Q: What holds the starting nanobody against its target, acetolactate synthase from Roseobacteraceae?

Target: MLALTSPALAVDVPSGQPVELQEVLVDNLGTETWLRFRFIAPRIAREWGEIGFADAEPDMVHLCETLALPYIAEYGLKGEVIVISLADRATEFGVADPDATQFFEAYRPVDNTCIWEGL

Starting nanobody: EVQLVESGGGLVQPGGSLTLSCAASGFTVSEALMAWYRQAPGKKRELVAYITYDGYTRDMDSVKGRFTISRDNAKNSVYLQMNSLRAEDTAVYYCAKIDMDIPSDDRDGYAYWGQGTLVTVSS

Co-folded model of the target and the binder:
């Protein structure tokens, strides 16, 4: 029993796709602060992935409510808007990557829920 | 350089129809999240409809069943078909390429915007 290999923990989402948190950014926009939770979700890739936006949308709500809200509370973050983004690969914030597929939604937290506001 | 050029706005009677066009350059519309927004005088800019790279579309409740977003990949263009127009639809309409990864020091920090096209619904 010398070599146990544990699978990498995936963040559980309704679609069952693998999702991994890449980074969290605190983005001050003057009178509002946006909290950006950037995830990697390889199966949304437009050329070979099987997860489209309709399937990923419930995943993003789930990530907001089950990962982002607890993270915000644990680290004492302050912000008015939570942005959940999925990319099929790791990307650098603010740098265009025309090969990457990205989905995103913005929410406002209300009573431990994430309310989509349609930016 | 991302550029979006809207056209097709004008004066129309209530109950009428109008098609807005957005010619895109500097990127491929079928690989992007594209949207129409509008801004009425004295109001905040609001999302009207969007289309994803895989063709999923959504129209917002304020225009539900009346407006349809579509695209023509060969022309690298996005359209908004507006039917059953009402006076409250009067606004400047903007085509947008939504990208939440653009720098946050921009006030609207989530999209590239066209210059807009005015739609006036008046009897």
């Amino acid at each position: 029993m010398l070599a146990l290999t544990s699978p990498a923990l995936a963040v559980d989402v309704p679609s069952g796709q693998p999702v991994e948190l890449q980074e969290v950014l605190v983005d001050n926009l003057g009178t509002e602060t946006w909290l950006r939770f950037r995830f990697i979700a390889p199966r949304i890739a437009r050329e070979w992935g099987e997860i489209g936006f309709a399937d990923a949308e419930p995943d993003m709500v789930h990530l907001c409510e089950t990962l982002a809200l607890p993270y915000i509370a644990e680290y004492g973050l302050k912000g008015e808007v939570i942005v959940i983004s999925l990319a099929d690969r790791a990307t650098e914030f603010g740098v265009a990557d025309p090969d990457a597929t990205q989905f995103f939604e913005a929410y406002r937290p209300v009573d431990n829920t994430c309310i989509w506001e349609g930016l | 350089e991302v550029q979006l050029v809207e056209s097709g706005g004008g004066l129309v009677q209530p109950g009428g129809s109008l098609t807005l066009s957005c010619a895109a350059s500097g990127f491929t519309v079928s690989e992007a999240l594209m949207a129409w927004y509008r801004q009425a005088p004295g109001k905040k800019r609001e999302l009207v409809a969007y289309i994803t790279y895989d063709g999923y579309t959504r129209d917002m409740d304020s225009v539900k069943g009346r407006f349809t977003i579509s695209r023509d990949n060969a022309k690298n263009s996005v359209y908004l078909q507006m039917n059953s127009l009402r006076a409250e639809d009067t606004a400047v309409y903007y085509c947008a390429k939504i990208d939440m990864d653009i720098p946050s020091d921009d006030r609207d920090g989530y999209a590239y915007w066209g210059q807009g096209t005015l739609v006036t619904v008046s009897s």

A: The structures and binding effects here are computed, not measured. Numbering is sequential along each chain. The binder's CDR2 loop gathers around target F53, while binder L33, I98 and M100 meet target F104 on a strand. Binder R58 and D101 form salt bridges with target E57 and R38, respectively.

Q: What happens with binder substitutions D54G+D101A?

A: They are predicted to weaken binding. Binder D54 hydrogen-bonds to the backbone of target F53, and D101 pairs with target R38. Glycine and alanine lack those carboxylates, a plausible cost, though the variant cannot be placed reliably.

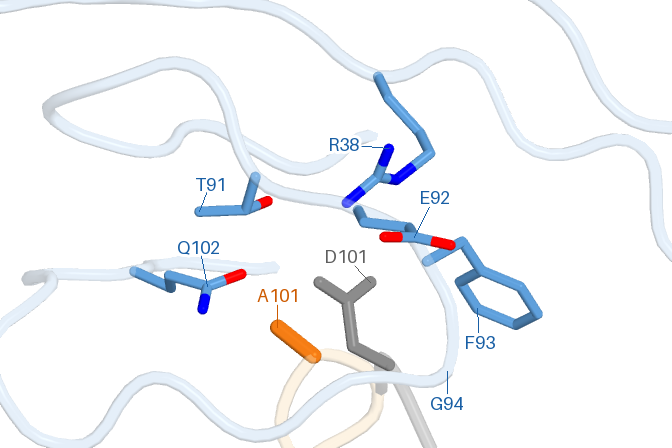
D101A near target R38, F93 and Q102, with the old side chain gray, the new one orange and target residues blue. The close-ups each come from a single predicted structure, whose polar contacts are dashed; only those that persist from model to model count as bonds in the text.

Q: And I98T+Y110T, in CDR3?

A: The modelled interaction gets weaker. Binder I98 rests against target F104, and Y110 against target W34 and L119. Small, polar threonines probably cover these hydrophobic residues poorly, but their contacts are uncertain.

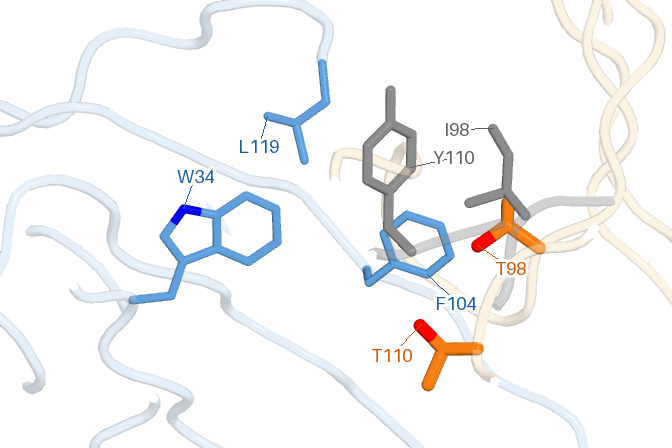
I98T+Y110T laid onto the starting pose, near target W34, F104 and L119.

Q: What about D54G+I98Y?

A: It scores below the start, which remains the incumbent, or best design so far. No dependable pose emerges. Glycine may forfeit the hydrogen bond to target F53, and tyrosine may fit poorly beside target F104.

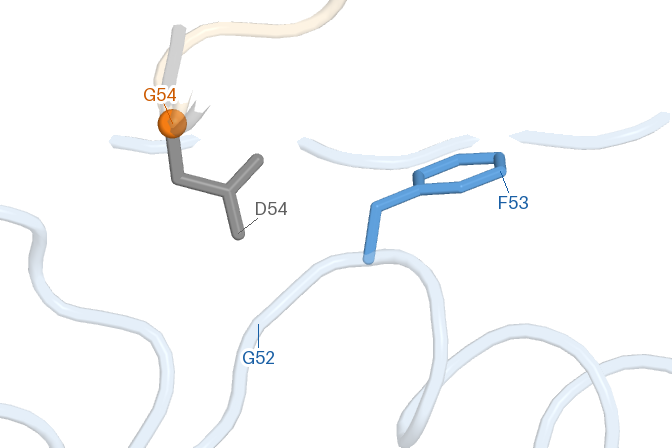
D54G laid onto the starting pose, near target G52 and F53.

Q: How does L33Y+D101M fare?

A: It is predicted to strengthen binding greatly and becomes the incumbent. In CDR1, Y33 meets target F104 as leucine did, now with an aromatic ring. Binder M101 gives up the salt bridge to target R38, lies against T91 and Q102, and keeps the backbone hydrogen bond to G94. Binder Y50 also gains a hydrogen bond to target E105. Neither substitution can be credited alone.

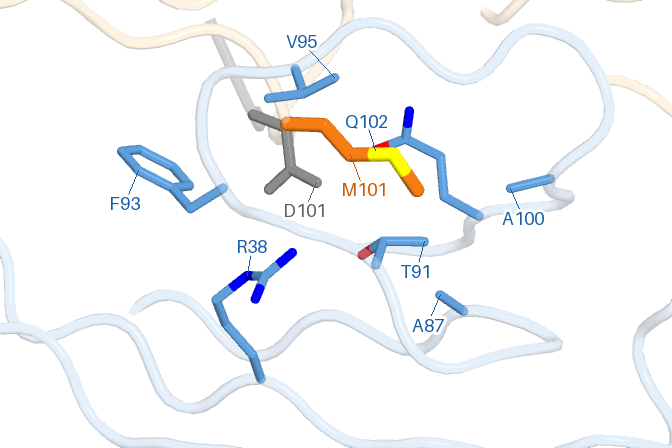
D101M near target R38, T91 and Q102.

Q: What does I98Y+M101N do to that design?

A: The modelled interaction weakens. Binder Y98 still touches target F104, while N101 replaces packing with hydrogen bonds to target T91 and Q102. Binder Y110 loses target W34, so the new polar bonds may not make up for disturbed packing.

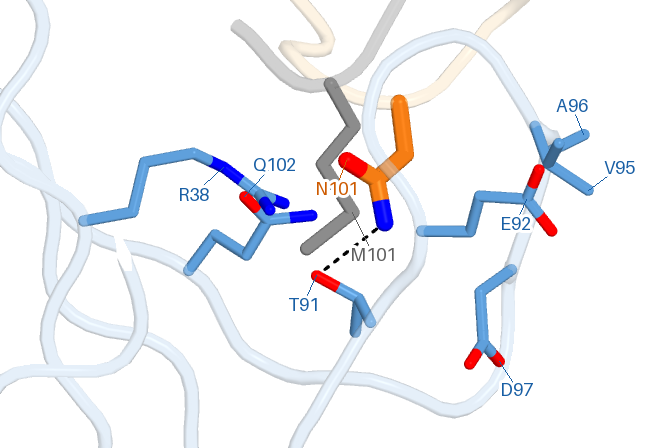
M101N near target T91, V95 and Q102.

Q: And Y50L+R107I?

A: This trial scores below the incumbent. Leucine loses binder Y50's contact with target F53 and its hydrogen bond to target E105. In CDR3, isoleucine still touches target W34 but cannot reproduce arginine's salt bridges to target E32 and E117. Either loss could matter.

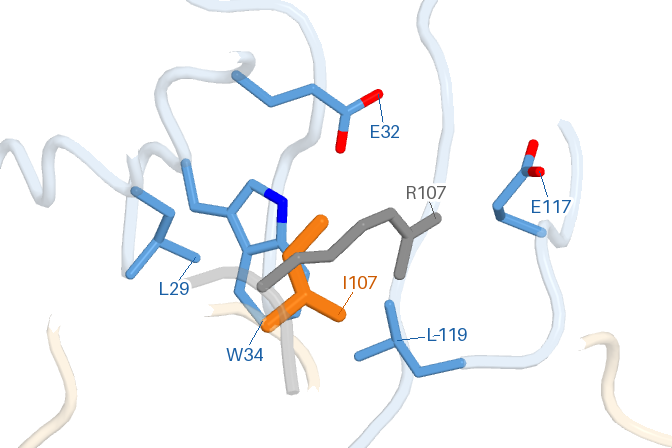
R107I near target E32, W34 and E117.

Q: What comes of D54Y+R107L?

A: It is predicted to weaken binding sharply. With no reliable pose, the reasons are tentative: tyrosine may be too bulky where aspartate bonds to the backbone of target F53, and leucine has no charge to offer target E32 and E117.

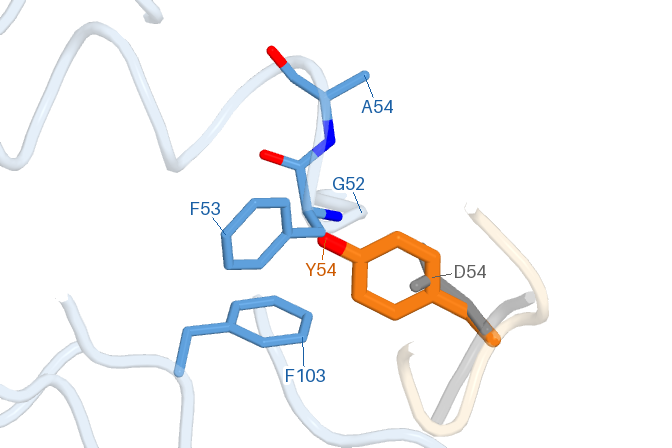
D54Y laid onto the incumbent's pose, near target G52, F53 and F103.

Q: How about E31Y+Y53P?

A: The modelled interaction gets stronger, and both substitutions carry forward. In CDR1, Y31 lies against target R46, as glutamate did. In CDR2, compact P53 keeps target F103 but releases T101 and Q102. Binder Y50 gains contact with target W116 and L119, and Y110 a hydrogen bond to target D27, so the benefit may come from better seating overall.

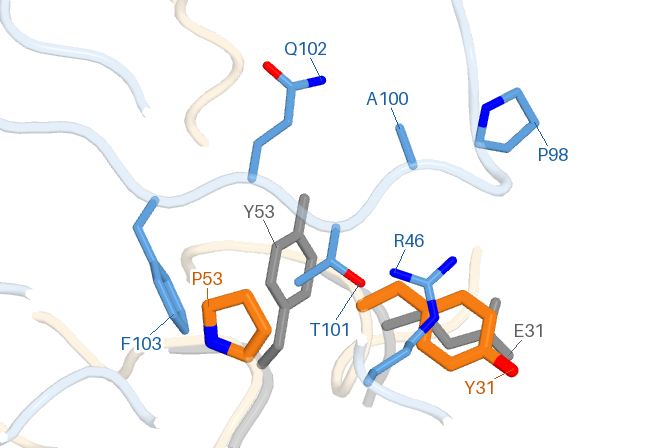
E31Y+Y53P near target R46, Q102 and F103.

Q: What is the effect of T52V+Y110W?

A: The pair is predicted to weaken binding. Valine preserves threonine's contact with target F53. Tryptophan still covers target L29 and W34, but loses tyrosine's hydrogen bonds to target D27 and R36. This partly polar patch may prefer a ring bearing a hydroxyl.

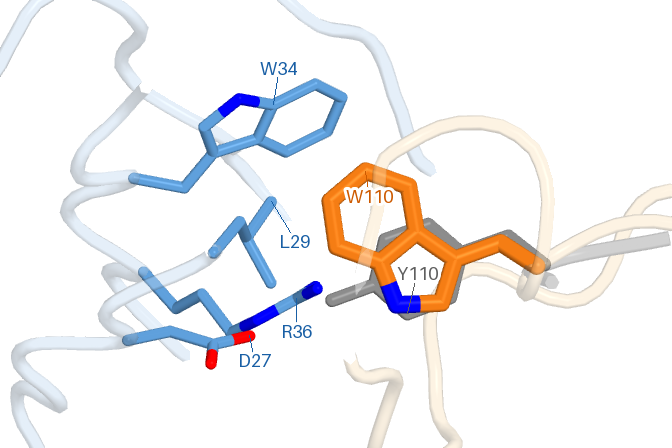
Y110W near target D27, L29, W34 and R36.

Q: And R58A+I98W?

A: It scores far below the incumbent. Alanine cannot form binder R58's salt bridges to target E57 and E105, and tryptophan may crowd the space isoleucine fills beside target F104 and L119. The variant's own placement is too uncertain to confirm either explanation.

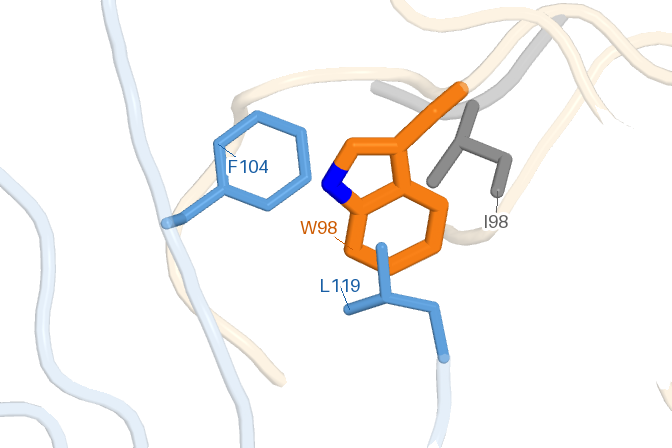
I98W laid onto the incumbent's pose, near target F104 and L119.

Q: What happens with M101D+I102S?

A: This is predicted to strengthen binding, giving a new incumbent. Aspartate restores the salt bridge to target R38 and hydrogen-bonds to target Q102, though the backbone bond to G94 goes. Binder I102 only grazes target F93, whereas S102 makes a backbone hydrogen bond to target R36. Polar residues plausibly suit these arginines, although the two effects are not separated.

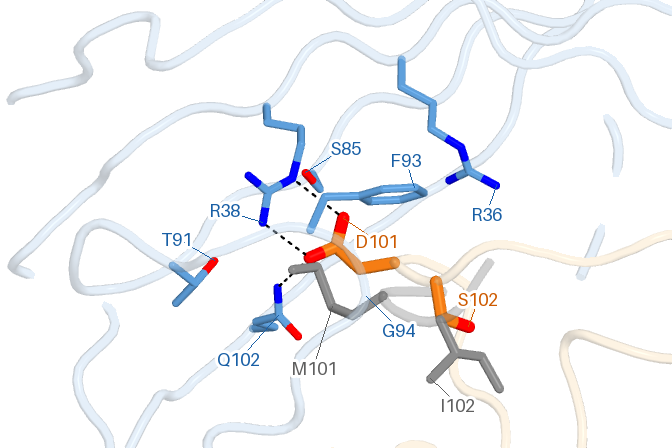
M101D+I102S near target R36, R38 and Q102.

Q: How does Y33L+I98F compare?

A: The modelled interaction gets much weaker. In the incumbent, Y33 touches target F53, F103, F104 and L119 and hydrogen-bonds to the F104 backbone. Leucine keeps only L119. Binder F98 also meets target L119 instead of F104, so losing that ring from both positions probably hurts.

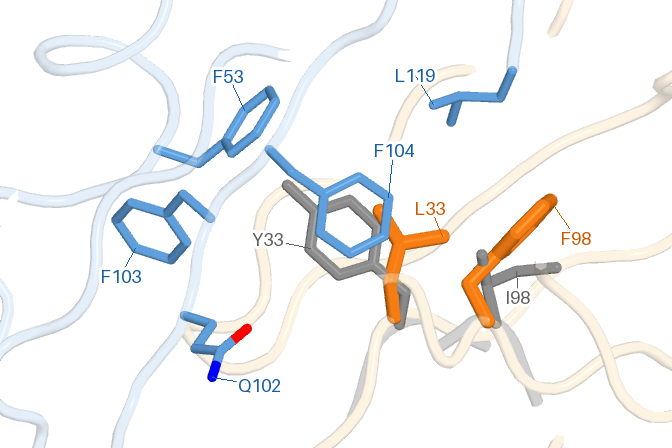
Y33L+I98F near target F53, F103, F104 and L119.

Q: What about R58Q+P103L?

A: Predicted binding is about the same, so the incumbent stays. Glutamine drops the salt bridge to target E57, while leucine takes over proline's contacts with target loop residues F93 and G94. The bridge may be dispensable, or offset by a new contact between binder D101 and target F93.

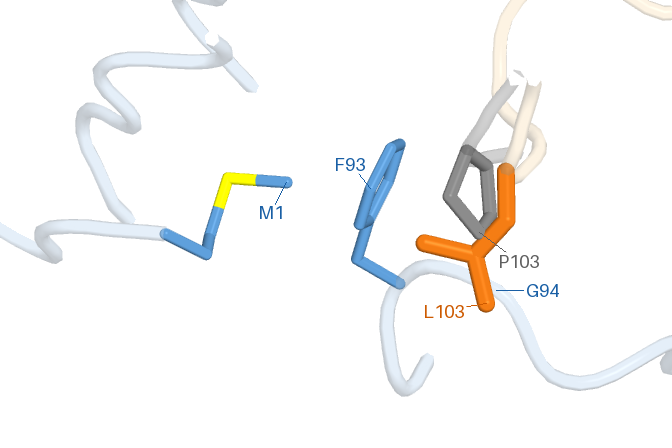
P103L near target F93 and G94.

Q: And D106S+R107S?

A: It scores roughly level with the incumbent and is not kept. Binder position 106 only brushes target L29 either way. Binder S107 retains target W34 and loses the salt bridges to E32 and E117, but also removes a positive charge near target R108. Those effects may cancel.

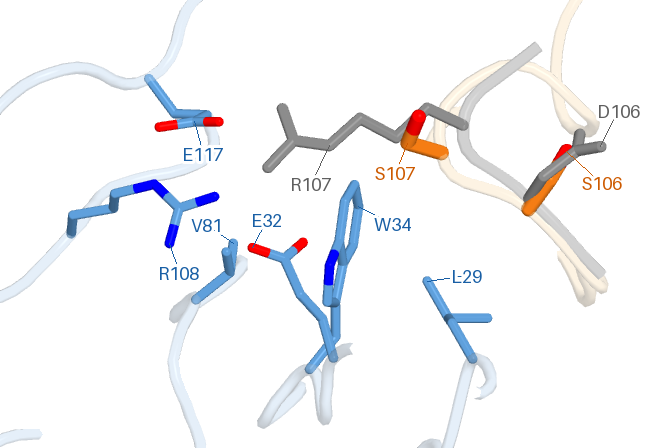
D106S+R107S near target L29, E32, R108 and E117.

Q: What does D54E+M100L do?

A: It is predicted to weaken binding greatly. The longer glutamate stays beside target G52 and F103 but loses both packing and hydrogen bonding with F53. Branched leucine gains target E105 but misses V83 and A106, which flexible methionine reaches. Both substitutions are conservative, suggesting that exact shape matters at one site or both.

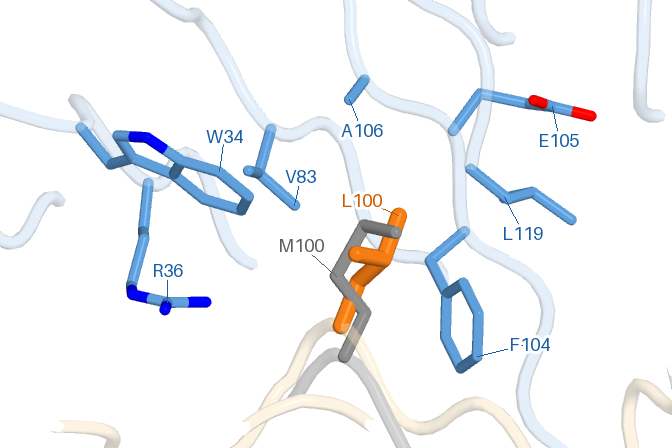
M100L near target W34, V83, F104 and A106.

Q: Which design ranks highest overall?

A: The one carrying E31Y+L33Y+Y53P+I102S, with position 101 back at aspartate. It has a confidently modelled interface and is predicted to bind far better than the start.

Final nanobody: EVQLVESGGGLVQPGGSLTLSCAASGFTVSYAYMAWYRQAPGKKRELVAYITPDGYTRDMDSVKGRFTISRDNAKNSVYLQMNSLRAEDTAVYYCAKIDMDSPSDDRDGYAYWGQGTLVTVSS

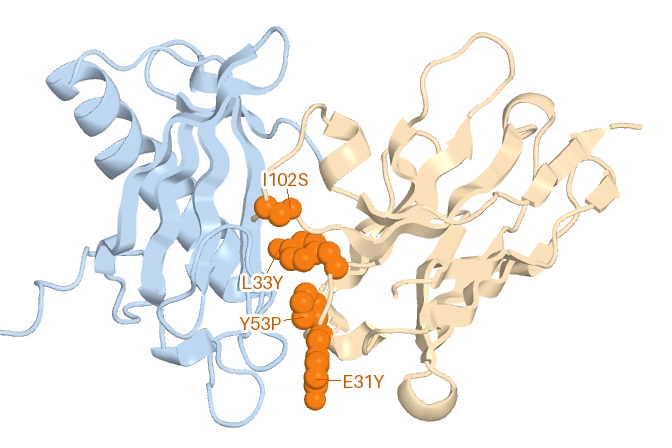
The final complex, with the target pale blue, the binder pale orange and side chains that differ from the start as orange spheres.

Q: What does this target want from a binder?

A: The predictions favor close hydrophobic packing around target F104 and W34, supplied by aromatic Y33, medium-sized I98 and flexible M100 on the binder. Around that core they favor well-placed polar groups: short D54 for the target F53 backbone, acidic D101 for target R38, and S102 and Y110 for target R36. Binder Y31 with P53, and aromatic Y50, complete the preferred surface. The charges of binder R58 and R107 look more negotiable.

Substitutions come in pairs here, so single-position preferences are inferences. With that caution, the predictions favor avoiding threonine or aromatics at binder position 98, leucine at 33, 50 or 100, and replacements for D54 or Y110.